Designing a minibinder for a Hymenobacter STAS/SEC14 domain-containing protein

The target is a STAS/SEC14 domain-containing protein from Hymenobacter, or possibly one domain of it.

Target sequence: MTLKFENDTTRIYYDDTIPGLVQVWNGFATGGPLREAHDALLQLQQQYGTAKSLSDLRAMRVIPRTDQQWIQETFFPQALAAGYRAVAIITSEDIFNQTSVKNILLHVGQNDTFQAEYFQDESAARAWLVQLP

Starting binder sequence: MSKKEIRKVLRRLYAPGDGVDERIKELHDLFKSFLAEGGGNEKDPENKDLTYFVYDVAIYLEAKKKEKEKLEKKFFKKN

Predicted complex (target, then binder):
């Protein structure tokens, strides 16, 4: 897979075996850097025409409430319109991150065309994504 | 644990002081218990208020942890 975006907290790769984007999140990602990474994700989705993503959250910490709201209300509507349809999430060890992500995806999950699934290990997450269209 | 007891612990964890990593662990365990007892139902106003307070403490402690890590990196780079 090939690195396409990097900042202090986030790396995004294109992986042609999925095919899709791979997001690796680390630490306390908030505000500008968090939103910058999501904007890059949207641009890459449009550039590669991808519908699937692997999101590795194992090292990610809490997401502030205002950033959760921005993801729900700004990022996801744009991403869904661009063709985003599935995410496999490798869950964080941080309970606050787990709860943050579930709250975000619960609101997105009201869209019947978007699928999210949680995994404890990368191999299972990749296998699930590859099987999807 | 009662909601009064949860608030008392949160106020202690939010106070200035050391032991950030230990306090994050304690907060994690507290929130796990809170969720297991039905605290995740935010249609209850007290559950909503407590969840917000937990998040405020979590954010505070993570910011303190980040400050601690920055100071440690500066110390090692000056050697």
């Amino acid at each position: 897979m090939t690195l396409k975006f990097e900042n202090d907290t986030t790396r995004i790769y294109y992986d042609d075996t999925i095919p899709g984007l791979v997001q690796v999140w680390n630490g306390f990602a908030t505000g500008g850097p968090l939103r910058e990474a999501h904007d890059a994700l949207l641009q890459l989705q449009q550039q590669y025409g991808t519908a699937k993503s692997l999101s590795d959250l194992r090292a990610m910490r809490v997401i502030p409430r205002t950033d959760q709201q921005w993801i729900q209300e700004t990022f996801f509507p744009q991403a869904l319109a661009a063709g985003y349809r599935a995410v496999a999430i490798i869950t964080s060890e941080d309970i606050f991150n787990q709860t943050s992500v579930k709250n975000i995806l619960l609101h997105v999950g009201q869209n019947d065309t978007f699928q999210a699934e949680y995994f404890q290990d990368e191999s299972a997450a990749r296998a699930w994504l590859v099987q999807l269209p | 644990m009662s909601k009064k007891e949860i608030r008392k612990v949160l106020r202690r964890l939010y106070a200035p002081g050391d032991g950030v990593d230990e306090r994050i662990k304690e907060l994690h365990d507290l929130f796990k218990s809170f969720l297991a007892e039905g605290g995740g139902n935010e249609k209850d106003p007290e559950n909503k208020d407590l969840t917000y307070f937990v998040y405020d403490v979590a954010i505070y402690l993570e910011a303190k942890k980040k400050e601690k890590e920055k100071l440690e990196k500066k110390f090692f780079k000056k050697n």

Nothing here has been measured, and all structures and effects on binding are computed predictions.

Q: Leu35, in the binder's second helix, rests against target Ile95. How would you describe the impact of Leu35→Asn on binding?

A: Negligible, by prediction, so the starting design remains the incumbent, the best so far. Asn35 only grazes target Ile95, and binder Phe31 loses contact with target Thr99. Apparently neither contact contributes much here.

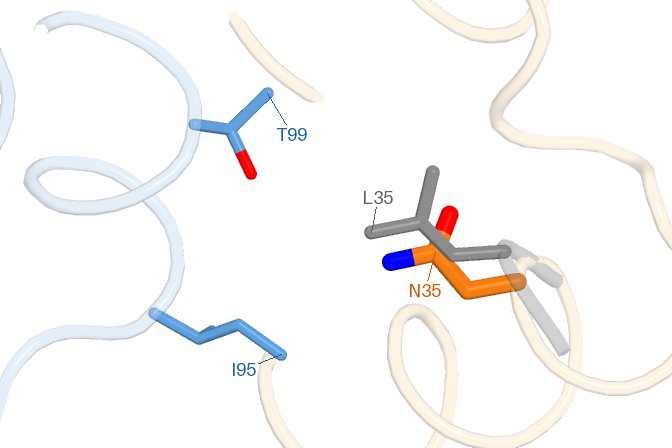
Leu35→Asn, with the old side chain in gray, the new one in orange, and target Ile95 and Thr99 in blue. Only one of the repeated predictions is pictured each time, with dashes for its possible hydrogen bonds; a bond that most other predictions lack is treated as absent in the text.

Q: Glu62, in the binder's third helix, lies against target Phe28. Is Glu62→Asp a good or a bad idea for binding?

A: A bad idea: predicted binding drops, and the incumbent stays. The variant has no reliable placement on the target, so its contacts are unknown. Aspartate keeps the charge but is one carbon shorter, suggesting that reach matters.

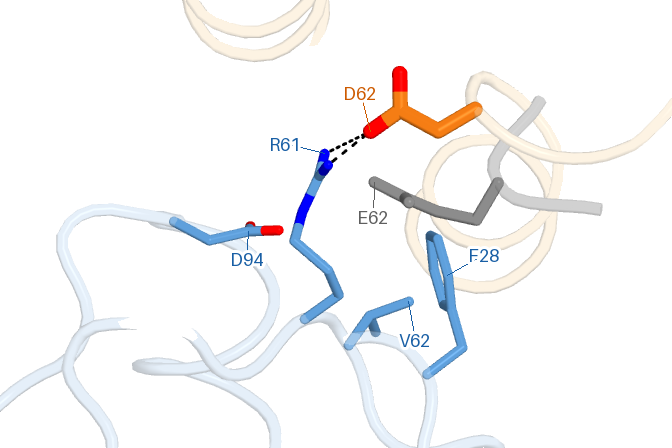
Glu62→Asp with target Phe28, Arg61, Val62 and Asp94.

Q: Val54, in the binder's third helix, touches target Phe96. Does Val54→Arg reduce affinity?

A: Yes, modelled affinity decreases, and valine is kept. No convincing bound arrangement emerges. A charged group is probably costly to bury against the nonpolar ring of target Phe96.

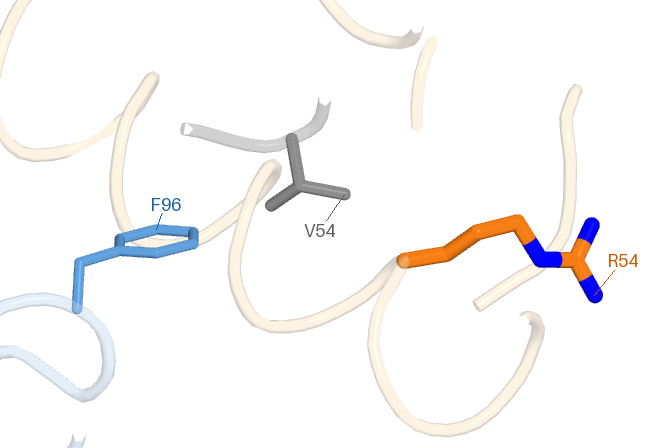
Val54→Arg, laid onto the earlier design's pose, with target Phe96.

Q: Tyr55, in the binder's third helix, contacts target Val62 and hydrogen-bonds to the backbone of target Ser100. Is Tyr55→Arg harmful or helpful to the complex?

A: Harmful, according to the prediction, so tyrosine stays. Where this variant would sit is uncertain. Arginine can donate hydrogen bonds, but it likely cannot reproduce tyrosine's combination of a ring for packing and a precisely placed hydroxyl.

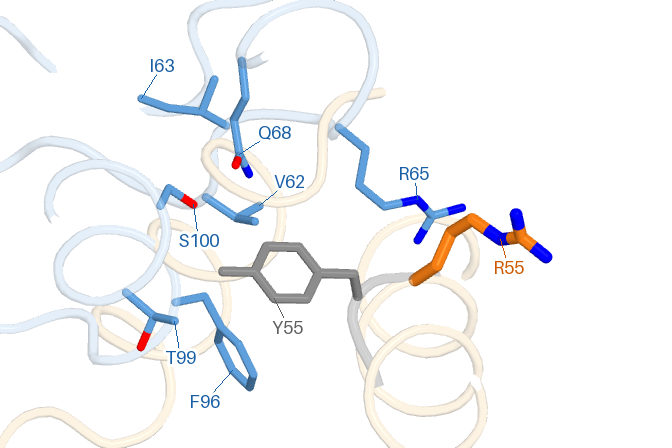
Tyr55→Arg, laid onto the earlier design's pose, with target residues including Val62, Arg65, Phe96 and Ser100.

Q: Ile59, in the binder's third helix, meets Val62 and Pro64 in a target loop. True or false: Ile59→Val weakens binding.

A: False. Predicted binding strengthens, and this variant becomes the incumbent. Val59 keeps both contacts, while binder Tyr55 gains one with target Thr99 and binder Ala58 gains one with target Val62. Trimming a methyl group may let the helix settle closer.

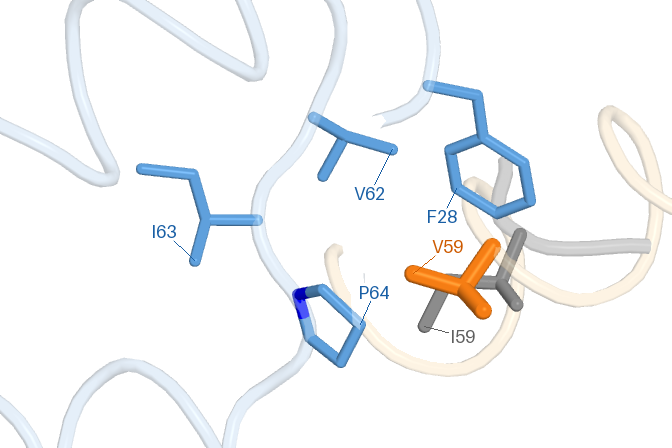
Ile59→Val with target Phe28, Val62, Ile63 and Pro64.

Q: His28, in the binder's second helix, leans on target Ile95. What impact does His28→Ile have on binding?

A: A strongly negative one, as computed, and histidine stays. The complex cannot be modelled with confidence. Although its neighbor is hydrophobic, this position may need histidine's flat shape or polarity, which branched isoleucine lacks.

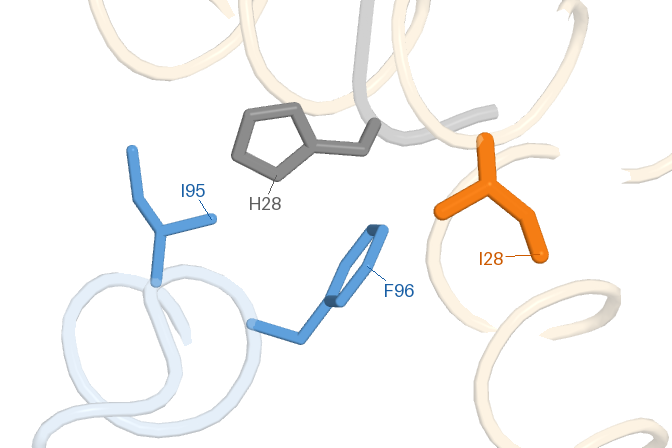
His28→Ile with target Ile95 and Phe96.

Q: In the Val59 incumbent, binder Glu62 touches target Phe28, forms a salt bridge with target Arg61 and lies near the like charge of target Asp94. Is Glu62→Asp a good or a bad idea in this setting?

A: A bad one: expected binding falls far below the incumbent's, so glutamate remains. Again there is no dependable placement. The shorter side chain may struggle to reach target Arg61 while still being repelled by target Asp94.

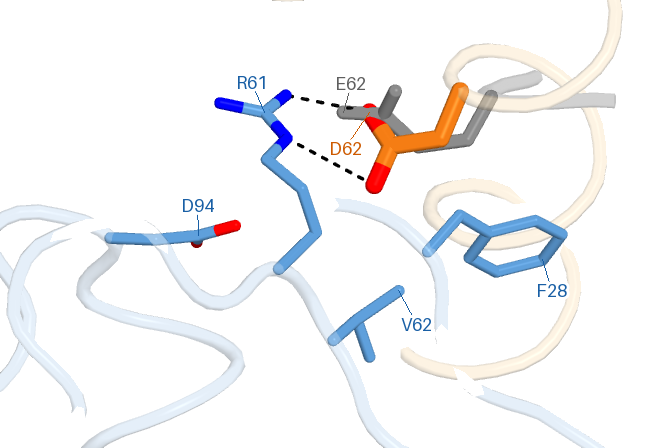
Glu62→Asp beside target Phe28, Arg61, Val62 and Asp94.

Q: Binder Glu62 has both an aromatic partner, target Phe28, and a charged one, target Arg61. Does Glu62→Trp reduce affinity?

A: Yes, predicted affinity decreases sharply, and the incumbent stands. No trustworthy contacts can be assigned. Tryptophan could in principle stack on either partner, but it forfeits the salt bridge and may be too bulky.

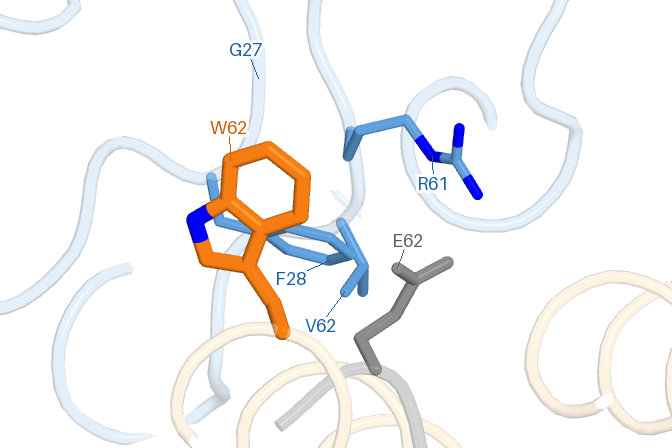
Glu62→Trp with target Gly27, Phe28, Arg61 and Val62.

Q: Asp56, in the binder's third helix, forms a salt bridge with target Arg65. Does Asp56→Lys harm or help the complex?

A: It is predicted to do severe harm, so aspartate is retained. The variant finds no clear position on the target. Reversing the charge presumably turns attraction to target Arg65 into repulsion.

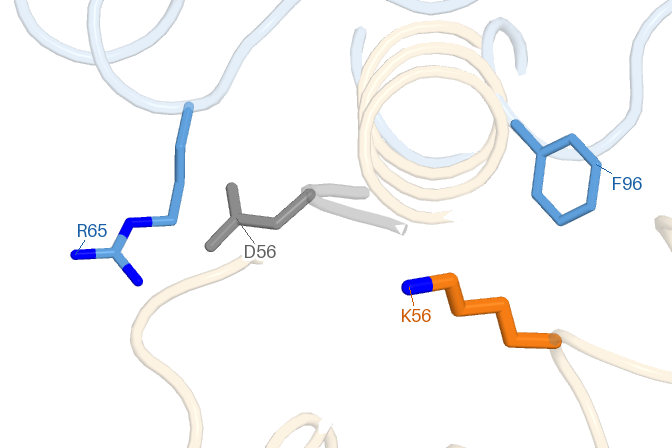
Asp56→Lys, laid onto the earlier design's pose, with target Arg65 and Phe96.

Q: Leu27, in the binder's second helix, sits against target Phe96. True or false: Leu27→Phe makes a weaker binder.

A: True, much weaker by prediction, and leucine stays. The bound structure is left in doubt. Both side chains are hydrophobic, so the likely problem is shape: a larger, rigid ring may crowd the space that target Phe96 occupies.

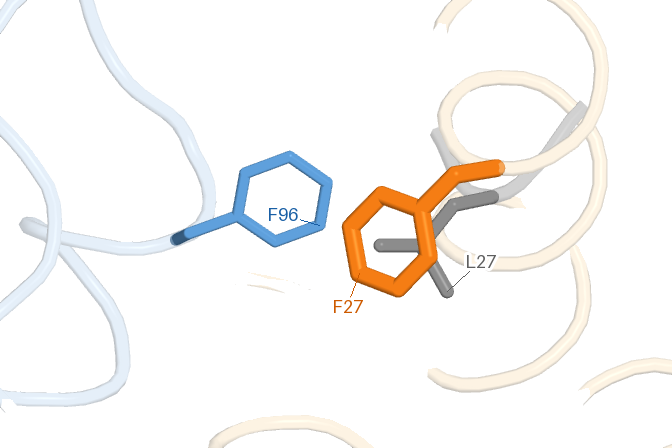
Leu27→Phe, laid onto the earlier design's pose, with target Phe96.

Q: Glu62→Val puts a small hydrophobic side chain where the binder's glutamate meets target Phe28 and Arg61. How would you describe its effect?

A: Very negative for modelled binding, so the incumbent is unchanged. No credible complex emerges. Valine has neither glutamate's length nor its charge, and together with the aspartate and tryptophan variants this suggests that the position needs both.

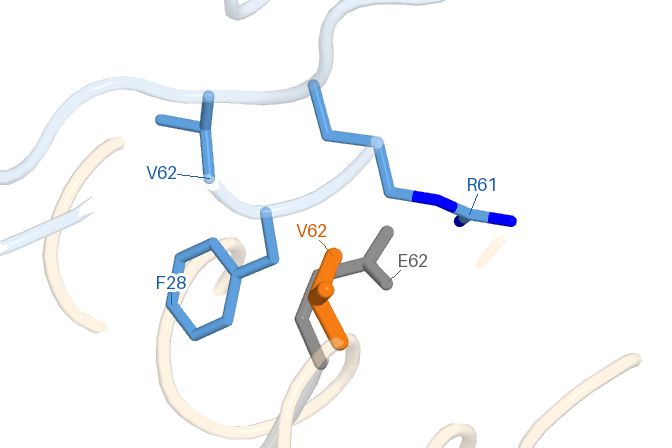
Glu62→Val on the binder, with the target's Phe28, Arg61 and Val62.

Q: Binder Val59 nestles against target Val62 and Pro64. Is Val59→Trp a good or a bad idea?

A: A bad idea, since computed binding drops steeply, and valine is kept. The variant cannot be positioned reliably. With valine ahead of isoleucine and far ahead of tryptophan, space against this target loop appears tight.

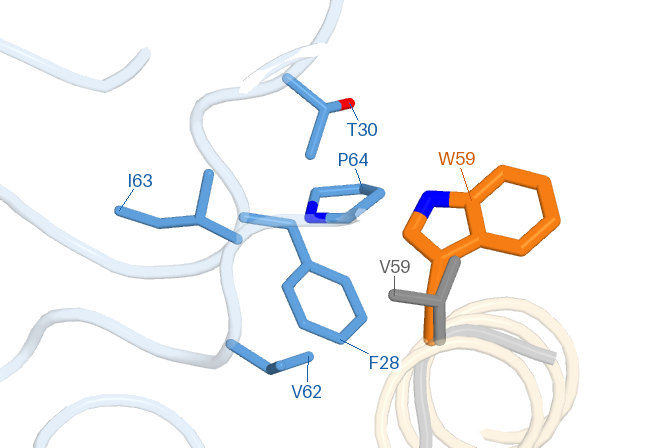
Val59→Trp with target Phe28, Thr30, Val62, Ile63 and Pro64.

Q: Glu42, in a binder loop, touches target Leu106. Does Glu42→His lower affinity?

A: No, predicted affinity holds about steady, and the incumbent keeps Glu42. His42 makes no consistent contact with the target, while binder Glu62 gains packing against target Arg61. Either the loop contact is worth little or the two changes offset each other.

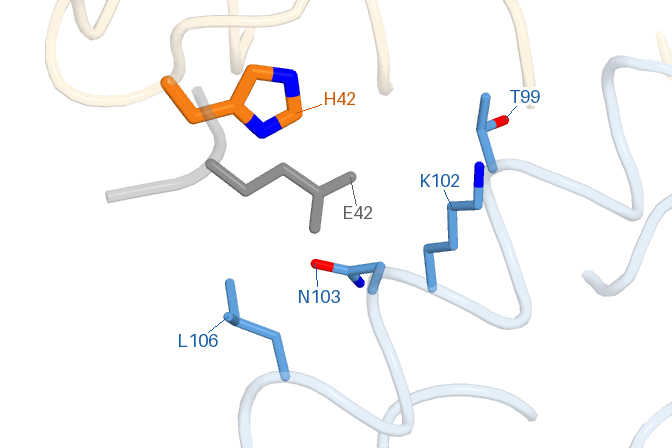
Glu42→His with target Thr99, Lys102, Asn103 and Leu106.

Q: Tyr52, in the binder's third helix, lies against target Arg65. Is Tyr52→Asp harmful or helpful?

A: Helpful, by prediction, and Asp52 joins Val59 in the new incumbent. Asp52 forms a salt bridge with target Arg65, as binder Glu42 now does too. Binder Tyr55 gives up its contact with target Thr99 but gains packing against target Phe96 and a hydrogen bond to that residue's backbone. The target's arginine seems to prefer acidic partners, which agrees with the Asp56→Lys result.

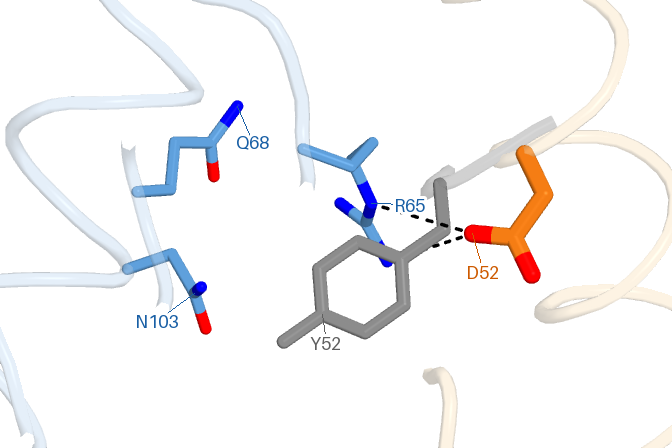
Tyr52→Asp with target Arg65, Gln68 and Asn103.

Q: Binder Val54 still contacts target Phe96. True or false: Val54→Phe weakens binding.

A: False. Binding is predicted to become much stronger, and Phe54 enters the incumbent. Its partner remains target Phe96, so no new partner explains the gain. A ring probably covers that side chain more fully than valine does, which would mean arginine's difficulty here is its charge more than its size.

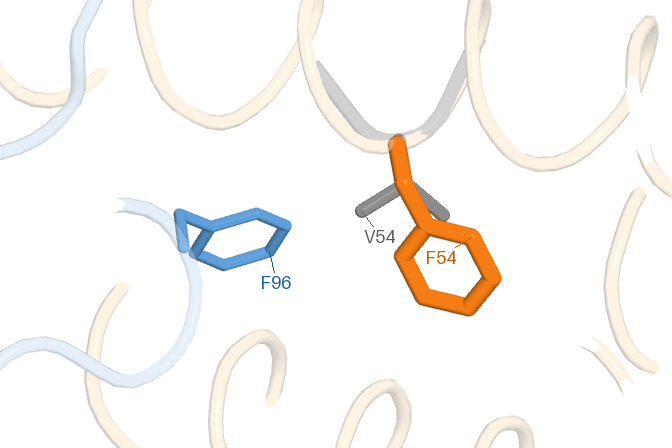
Val54→Phe with target Phe96.

Q: Lys66, in the binder's third helix, only brushes target Phe28. How would you describe the impact of Lys66→Ile?

A: Negligible, as modelled, so lysine stays. Ile66 makes firmer contact with target Phe28, but binder Ala63 loses its own contact with that ring. One hydrophobic contact appears simply to replace another.

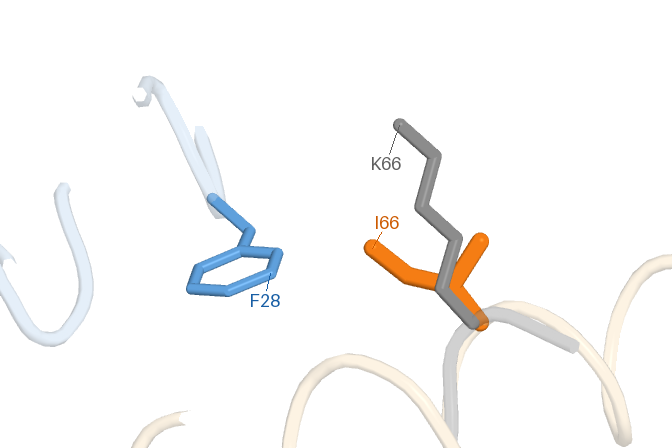
Lys66→Ile with target Phe28.

The best design overall carries Tyr52→Asp/Val54→Phe/Ile59→Val. It is predicted to bind far better than the starting design, and its interface is modelled with confidence.

Final binder sequence: MSKKEIRKVLRRLYAPGDGVDERIKELHDLFKSFLAEGGGNEKDPENKDLTDFFYDVAVYLEAKKKEKEKLEKKFFKKN

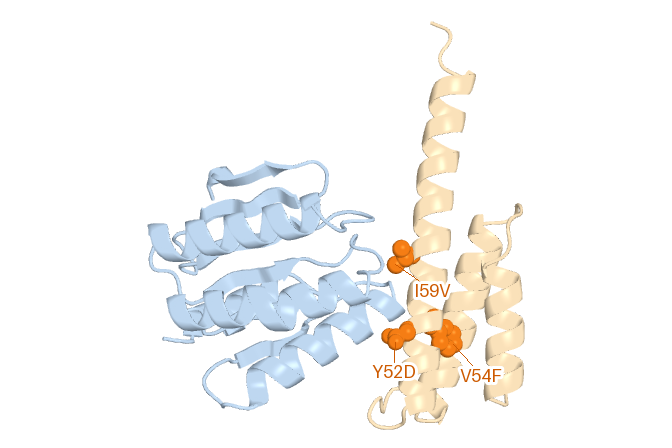
The whole final complex, with the target in pale blue, the binder in pale orange and the side chains of Tyr52→Asp/Val54→Phe/Ile59→Val as orange spheres.

The predictions favor a binder that encloses target Ile95 and Phe96 in a closely fitted, largely hydrophobic surface. Binder Leu27, His28, Phe31, Phe54, Tyr55 and Ala58 surround target Phe96, while binder His28, Phe31, Lys32 and Leu35 meet target Ile95. The preferred binder side chains are phenylalanine at 54, leucine at 27, histidine at 28 and tyrosine at 55, where it both packs and forms hydrogen bonds. Against target Val62 and Pro64, a small hydrophobic residue, valine, fares best at binder position 59.

Around this core, the predictions favor acidic partners for the target's arginines: binder Asp52, Asp56 and, less critically, Glu42 near target Arg65, and the full length of binder Glu62 for target Arg61 and Phe28. Binder positions 35, 42 and 66 each tolerate the substitution tried. The changes to avoid in the binder are positive charge at 54, 55 or 56, a bulky ring at 27 or 59, isoleucine at 28, and any loss of reach or charge at 62.